The target was a Roadblock/LAMTOR2 domain-containing protein from Lymnaeoidea.

Target sequence: MADDMLRSSLECLLEMLLQRGKVSQAFVATVQGEILAKTSGLHVKEQDVMTIVCCLTSSYQGVTRITLFTIAYQCFKLVQSSTLVGRADNSIFVALQGKQTIIVGFAHPSFPGSCIREIQELSQALSQRGL

Starting nanobody, numbered sequentially along the chain: QVQLVESGGGLVQAGGSLRLSCAASGSISSFFRMGWYRQAPGKERELVAAIIGGTTIYYADSVKGRFTISRDNAKNTVYLQMNSLKPEDTAVYYCNFFAVLEDPNYITAYPYWGKGTPVTVSS

All structures and outcomes here were computed rather than measured, and real binding may differ.

The first step combined F32H in the binder's CDR1 with Y58N in CDR2. F32 had rested on target M50, V53 and C54, and Y58 on target Q32. In a word, the prediction was worse, and by far. No reliable pose emerged, perhaps because both mutations traded broad aromatic surfaces for smaller, more polar ones.

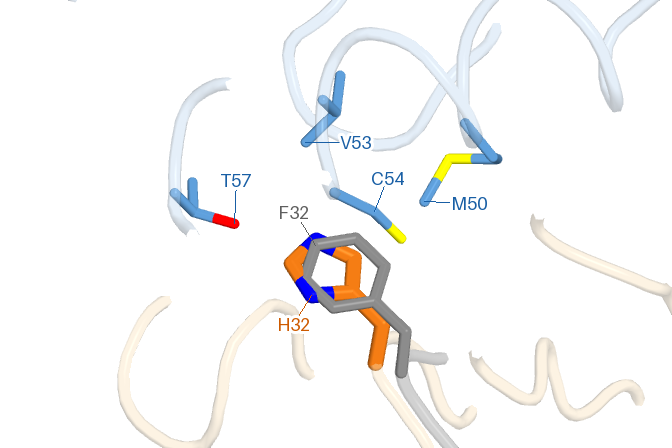
F32H near target M50, V53, C54 and T57, with the old side chain gray, the new one orange and the target's residues blue. Throughout, dashed lines are the polar contacts of just the one model drawn; the text goes by what most predictions agree on, which may be fewer bonds.

Next came R33Y and, in CDR3, P111M. R33 had formed a salt bridge with target E46, hydrogen-bonded to the Q32 backbone and touched M50; P111 had lain against target Q47. With these built in, the target was predicted to find a much looser partner. The complex could not be placed confidently. Tyrosine cannot replace the salt bridge, a plausible but unisolated cause.

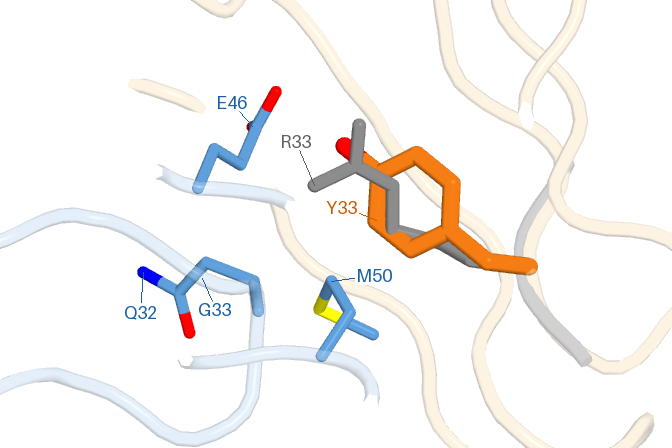
R33Y, overlaid on the earlier pose, with target Q32, E46 and M50.

I107F and P111V changed two CDR3 residues. I107 had touched target C55 and T64 and paired its backbone with R65, while P111 met Q47. Following these mutations, modelled binding was weaker. F107 reached target C54 and S58 but lost the backbone pairing, and binder A109 lost its hold on target M50 and T51. The ring may have displaced the loop.

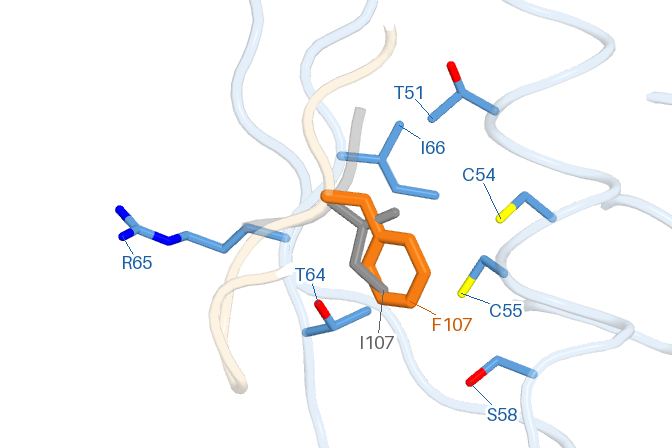
I107F among target C54, C55, S58, T64 and R65.

F32M altered the residue on target M50, V53 and C54, and Y106F the one against target R65. The computed verdict, in a word, was worse. Both replacements kept the same partners, so the contacts did not explain the decline.

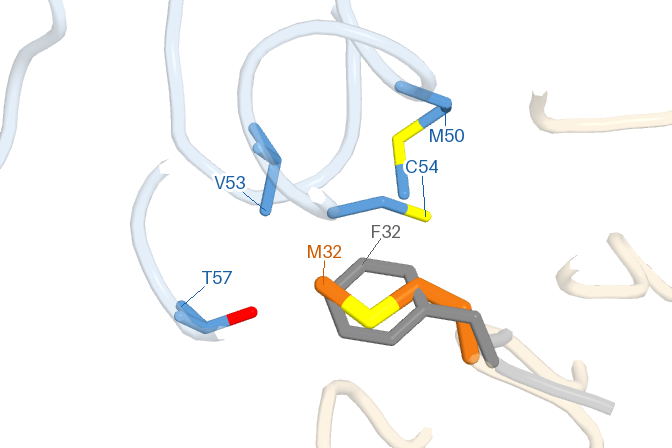
F32M beside target M50, V53, C54 and T57.

T108F and A109Y enlarged neighbors in CDR3. T108 had grazed target Q47 and T51, while A109 bonded to both through its backbone and touched M50. The target was expected to find this a far looser partner. No dependable pose remained, suggesting too little room for the rings where the loop hugged the target helix.

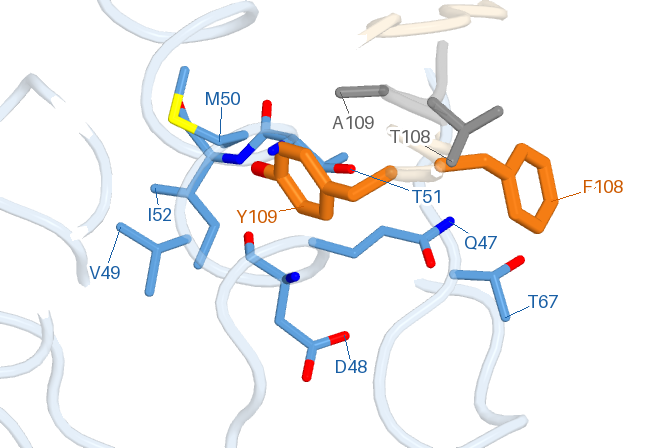
A109Y and T108F, overlaid on the earlier pose, near target Q47, M50 and T51.

The next step joined S30G, F32L and A109V. S30 had no steady contact, whereas F32 and A109 both leaned on the target helix around M50. Afterward, predicted binding was much weaker. Without a trustworthy pose, the loss could not be assigned to any one mutation.

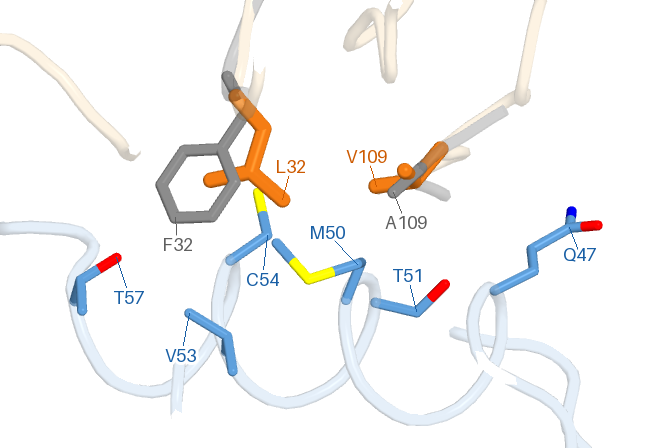
A109V and F32L near target Q47, M50, T51, V53 and C54.

R33K, G53R and A109V followed. R33 had engaged target E46, Q32 and M50, G53 in CDR2 had made no lasting contact, and A109 had met target Q47, T51 and M50. Summed up in a word, the prediction was better, and this became the best design so far. K33 kept the salt bridge and the bond to Q32. R53 hydrogen-bonded to target T57 and the C54 backbone. V109 gave up the bond to T51 but nestled against M50, T51 and C54, while binder V100 slipped from C54. The added bonds and packing probably outweighed the losses, though no mutation was tested alone.

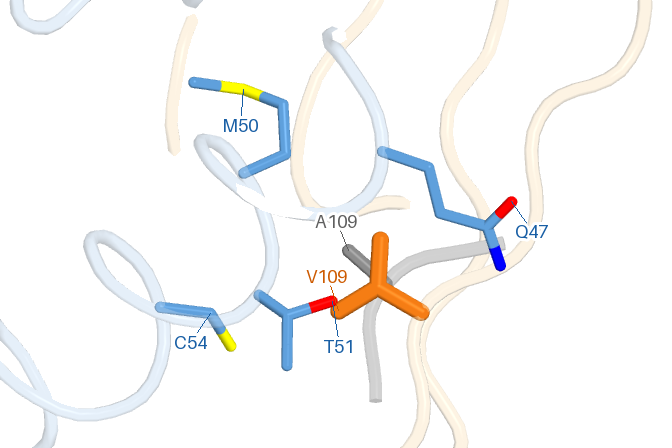
A109V against target Q47, M50, T51 and C54.

On that background came F32L and V100I. F32 had covered target M50, V53 and C54, and V100 in CDR3 only brushed C54. The target was predicted to find a tighter partner, and both mutations were carried forward. L32 retained M50 and C54, and the larger I100 restored packing on C54, plausibly filling a gap. F32L and A109V were thus both tolerated here, so their earlier failure may have reflected S30G or the different background.

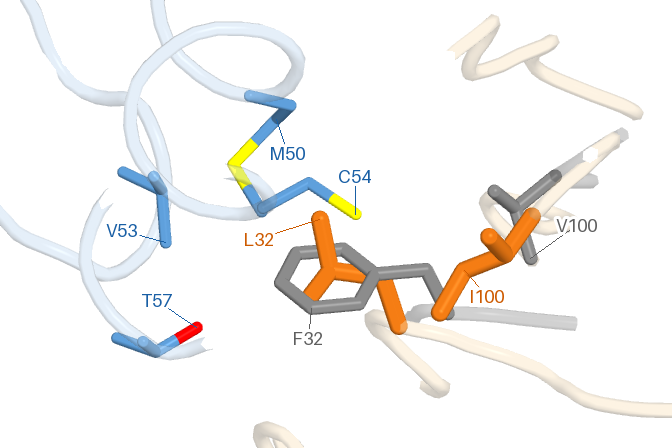
F32L and V100I around target M50, V53, C54 and T57.

Y58L, N96R and I107Y were tried together. Y58 had rested on target Q32, N96 at the base of CDR3 had skimmed target E46, and I107 had touched target C54 and C55 while pairing with R65. Following these mutations, computed binding was far weaker. No convincing pose was found, leaving the cause open, although arginine may have crowded the contacts around E46.

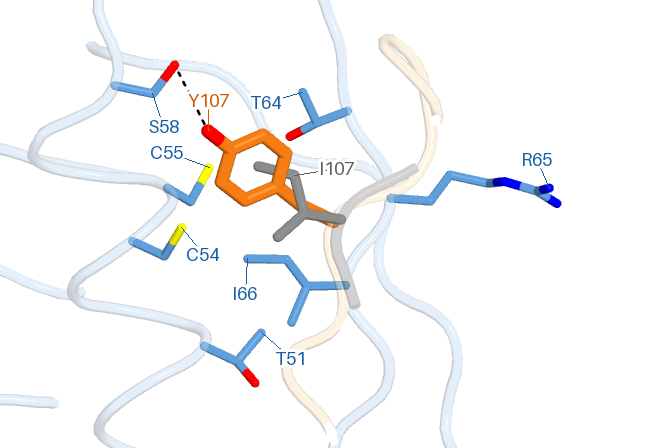
I107Y near target C54, C55, S58, T64 and R65.

T56I changed a CDR2 residue with no steady contact, and P104G a CDR3 residue that grazed target Y60 and T64. The one-word prediction was better, making this the best design so far. I56 settled on target V31, and G104 made no lasting contact. Binder R53 also gained packing on target S58, and binder N105 on target R65. Isoleucine probably suited the nonpolar valine, while glycine may have let CDR3 relax.

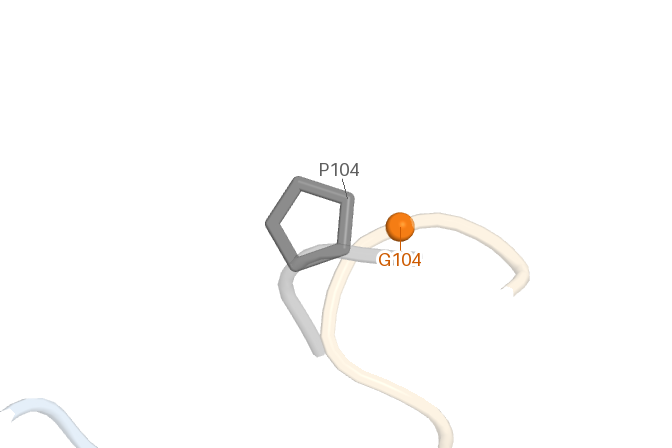
P104G, with the old binder overlaid on the new pose and no target residue near enough to draw.

N105Y and I107Y replaced the residues whose backbones paired with target R65; their side chains had touched R65 and T64, respectively. With both installed, the target was expected to find a looser partner. Yet the pairing survived, Y105 added hydrogen bonds to target T64 and R65, and Y107 spread over C54, C55 and I66 and bonded to S58. These richer contacts did not account for the result.

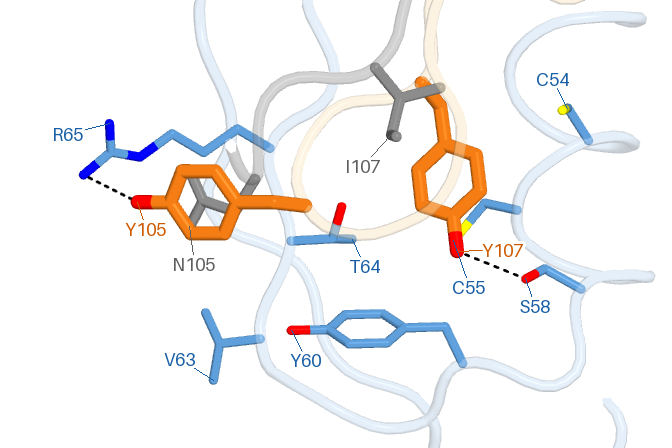
I107Y and N105Y beside target C54, C55, S58, T64 and R65.

I52V trimmed a CDR2 residue on target V31 and Q32, and Y106V the residue on target R65. Following this pair, the binder was predicted to bind about as strongly as before, and the best design so far stayed unchanged. Both valines kept their predecessors' partners, suggesting that the extra bulk was dispensable.

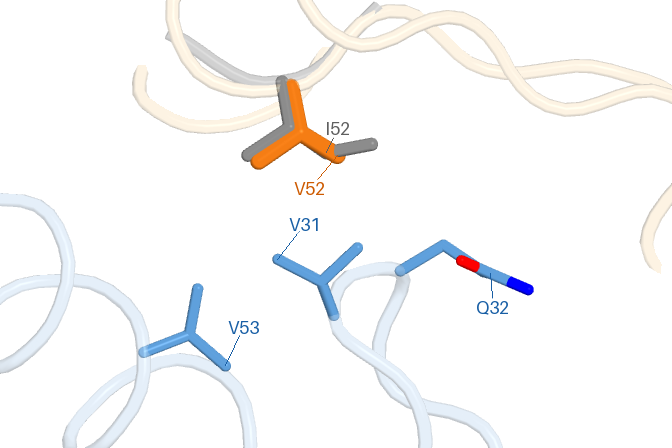
I52V next to target V31, Q32 and V53.

Y58R was paired with V109Y. Y58 had lain on target Q32, and V109 had fitted against target M50, T51 and C54 with a backbone bond to Q47. In a word, the modelled result was worse, and greatly so. The pose became uncertain, as it had with the earlier tyrosine at 109, consistent with a cramped site.

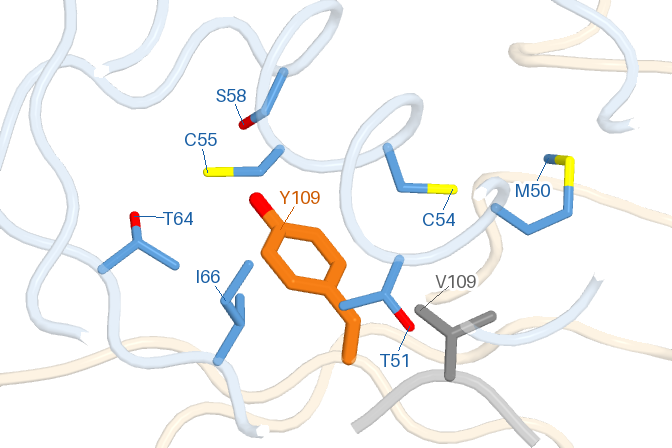
V109Y near target M50, T51, C54 and C55.

Y58R was then combined with V109L, changing the same contacts with target Q32 and the helix. The target was predicted to find this a much looser partner. Again no firm pose emerged. Even leucine may have been too large, but the shared Y58R could equally explain both results.

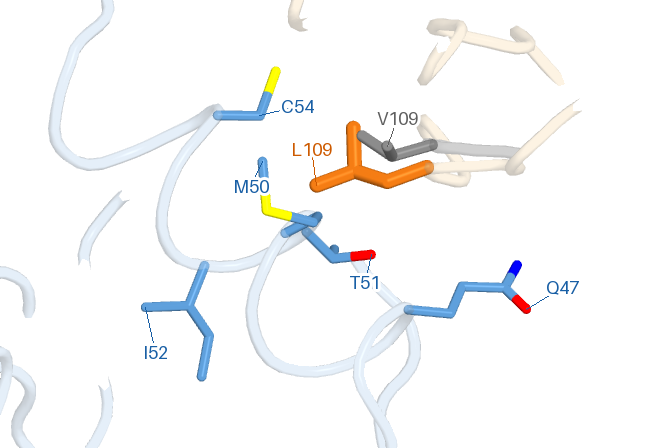
V109L, overlaid on the earlier pose, near target Q47, M50, T51 and C54.

N105L and I107E returned to the residues paired with target R65, whose side chains touched R65 and T64. After these mutations, expected binding was far weaker. The backbone pairing held and L105 gained a backbone bond to T64, but both side chains lost their packing, and binder I56 left target V31. Burying a charge near target C54 and C55 may have been unfavorable for glutamate.

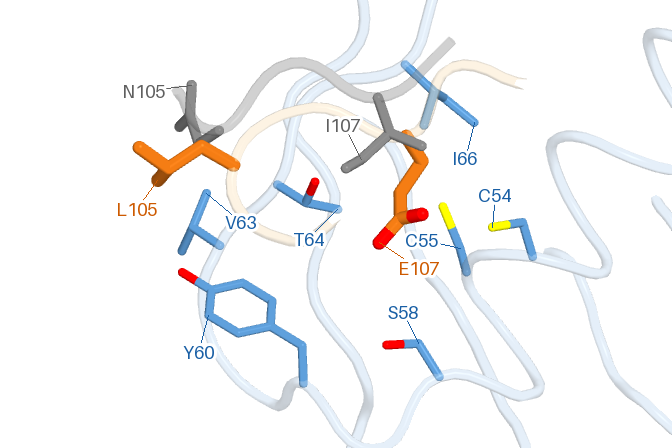
I107E and N105L near target C54, C55, S58 and T64.

R53F and N105G came next. R53 had bonded to target C54 and T57 and leaned on S58, and N105 had lain along target R65. The prediction came down to one word, worse, by a wide margin. F53 touched target V53, C54 and T57 without hydrogen bonds, G105 kept only the backbone pairing, and binder I56 lost target V31. Nonpolar packing apparently could not make up for these losses.

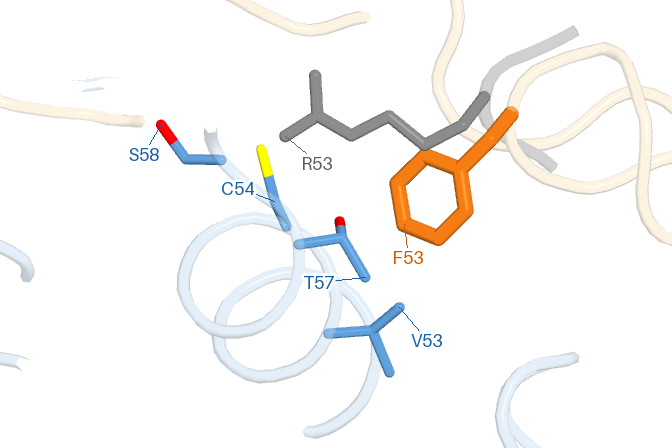
R53F against target V53, C54, T57 and S58.

R53Q was combined with Y110D and P111L. R53 had held target C54, T57 and S58, while Y110 brushed target Q47 and P111 rested on it. In the model, the target found a far looser partner. Q53 kept only T57, D110 made no steady contact, L111 merely grazed Q47, and binder I56 again lost target V31. Glutamine may have lacked arginine's reach, though the loosening at Q47 could also have mattered.

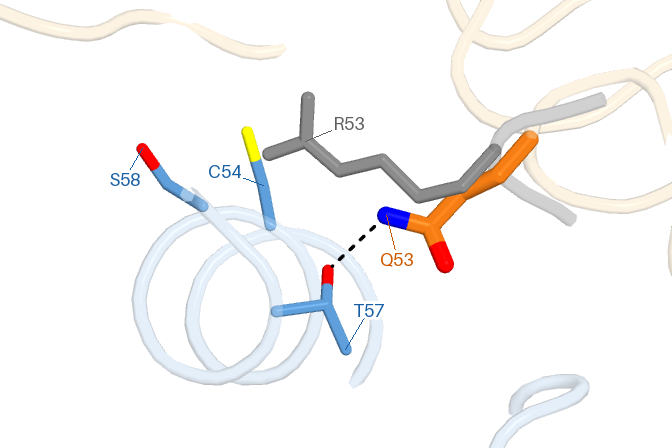
R53Q beside target C54, T57 and S58.

Y58L, N105R and Y110F changed residues that had rested on target Q32, paired with R65 and skimmed Q47, respectively. Following these mutations, predicted binding was much weaker. L58 and F110 kept their partners, and R105 its backbone pairing, but R105 brought a positive charge close to target R65, and binder I56 lost target V31. Charge repulsion was a likely contributor.

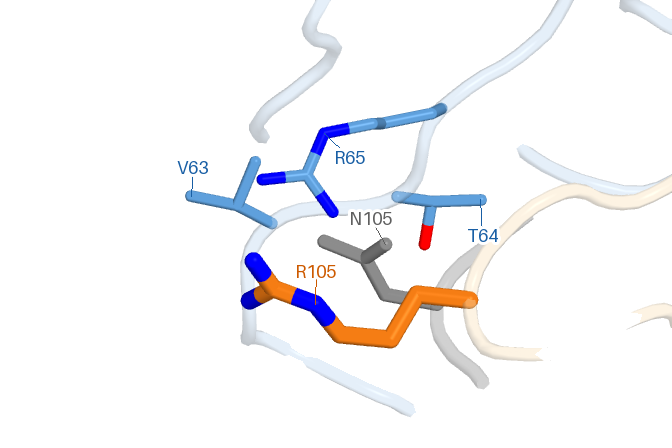
N105R near target V63, T64 and R65.

The best design overall carried F32L, R33K, G53R, T56I, V100I, P104G and A109V. It was predicted to bind far better than the starting nanobody, with a confidently modelled interface.

Final sequence: QVQLVESGGGLVQAGGSLRLSCAASGSISSFLKMGWYRQAPGKERELVAAIIRGTIIYYADSVKGRFTISRDNAKNTVYLQMNSLKPEDTAVYYCNFFAILEDGNYITVYPYWGKGTPVTVSS

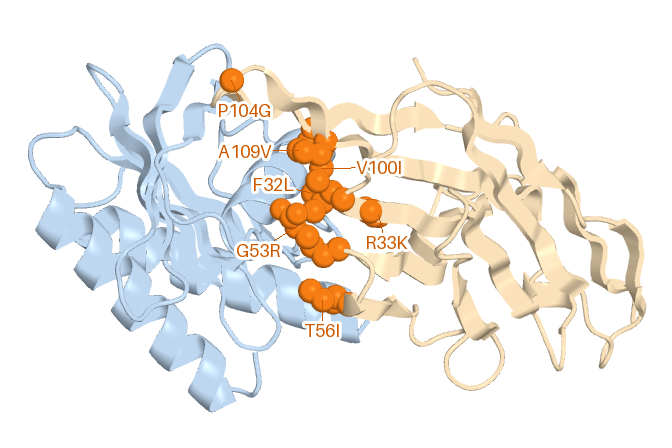
The final complex, with the target pale blue, the binder pale orange and the mutated side chains as orange spheres.

The predictions favored covering the target helix around M50, T51 and C54 with nonpolar side chains: binder L32, F98, I100 and a compact V109. Target E46 was best met by a positive residue at binder position 33 and a hydrogen bond from framework Y37. Binder R53 supplied a long hydrogen-bond donor for target T57 and the C54 backbone. Binder I52 and I56 covered target V31, L47 and Y58 lay on target Q32, and P111 rested on target Q47. Binder N105 and I107 paired with the target strand at R65, while positions 52 and 106 tolerated valine.

The predictions disfavored residues larger than valine at binder position 109, rings or a negative charge at 107, a positive charge at 105, and replacing R53, Y58 or P111. Because mutations always came in groups, these preferences remained inferences about combinations.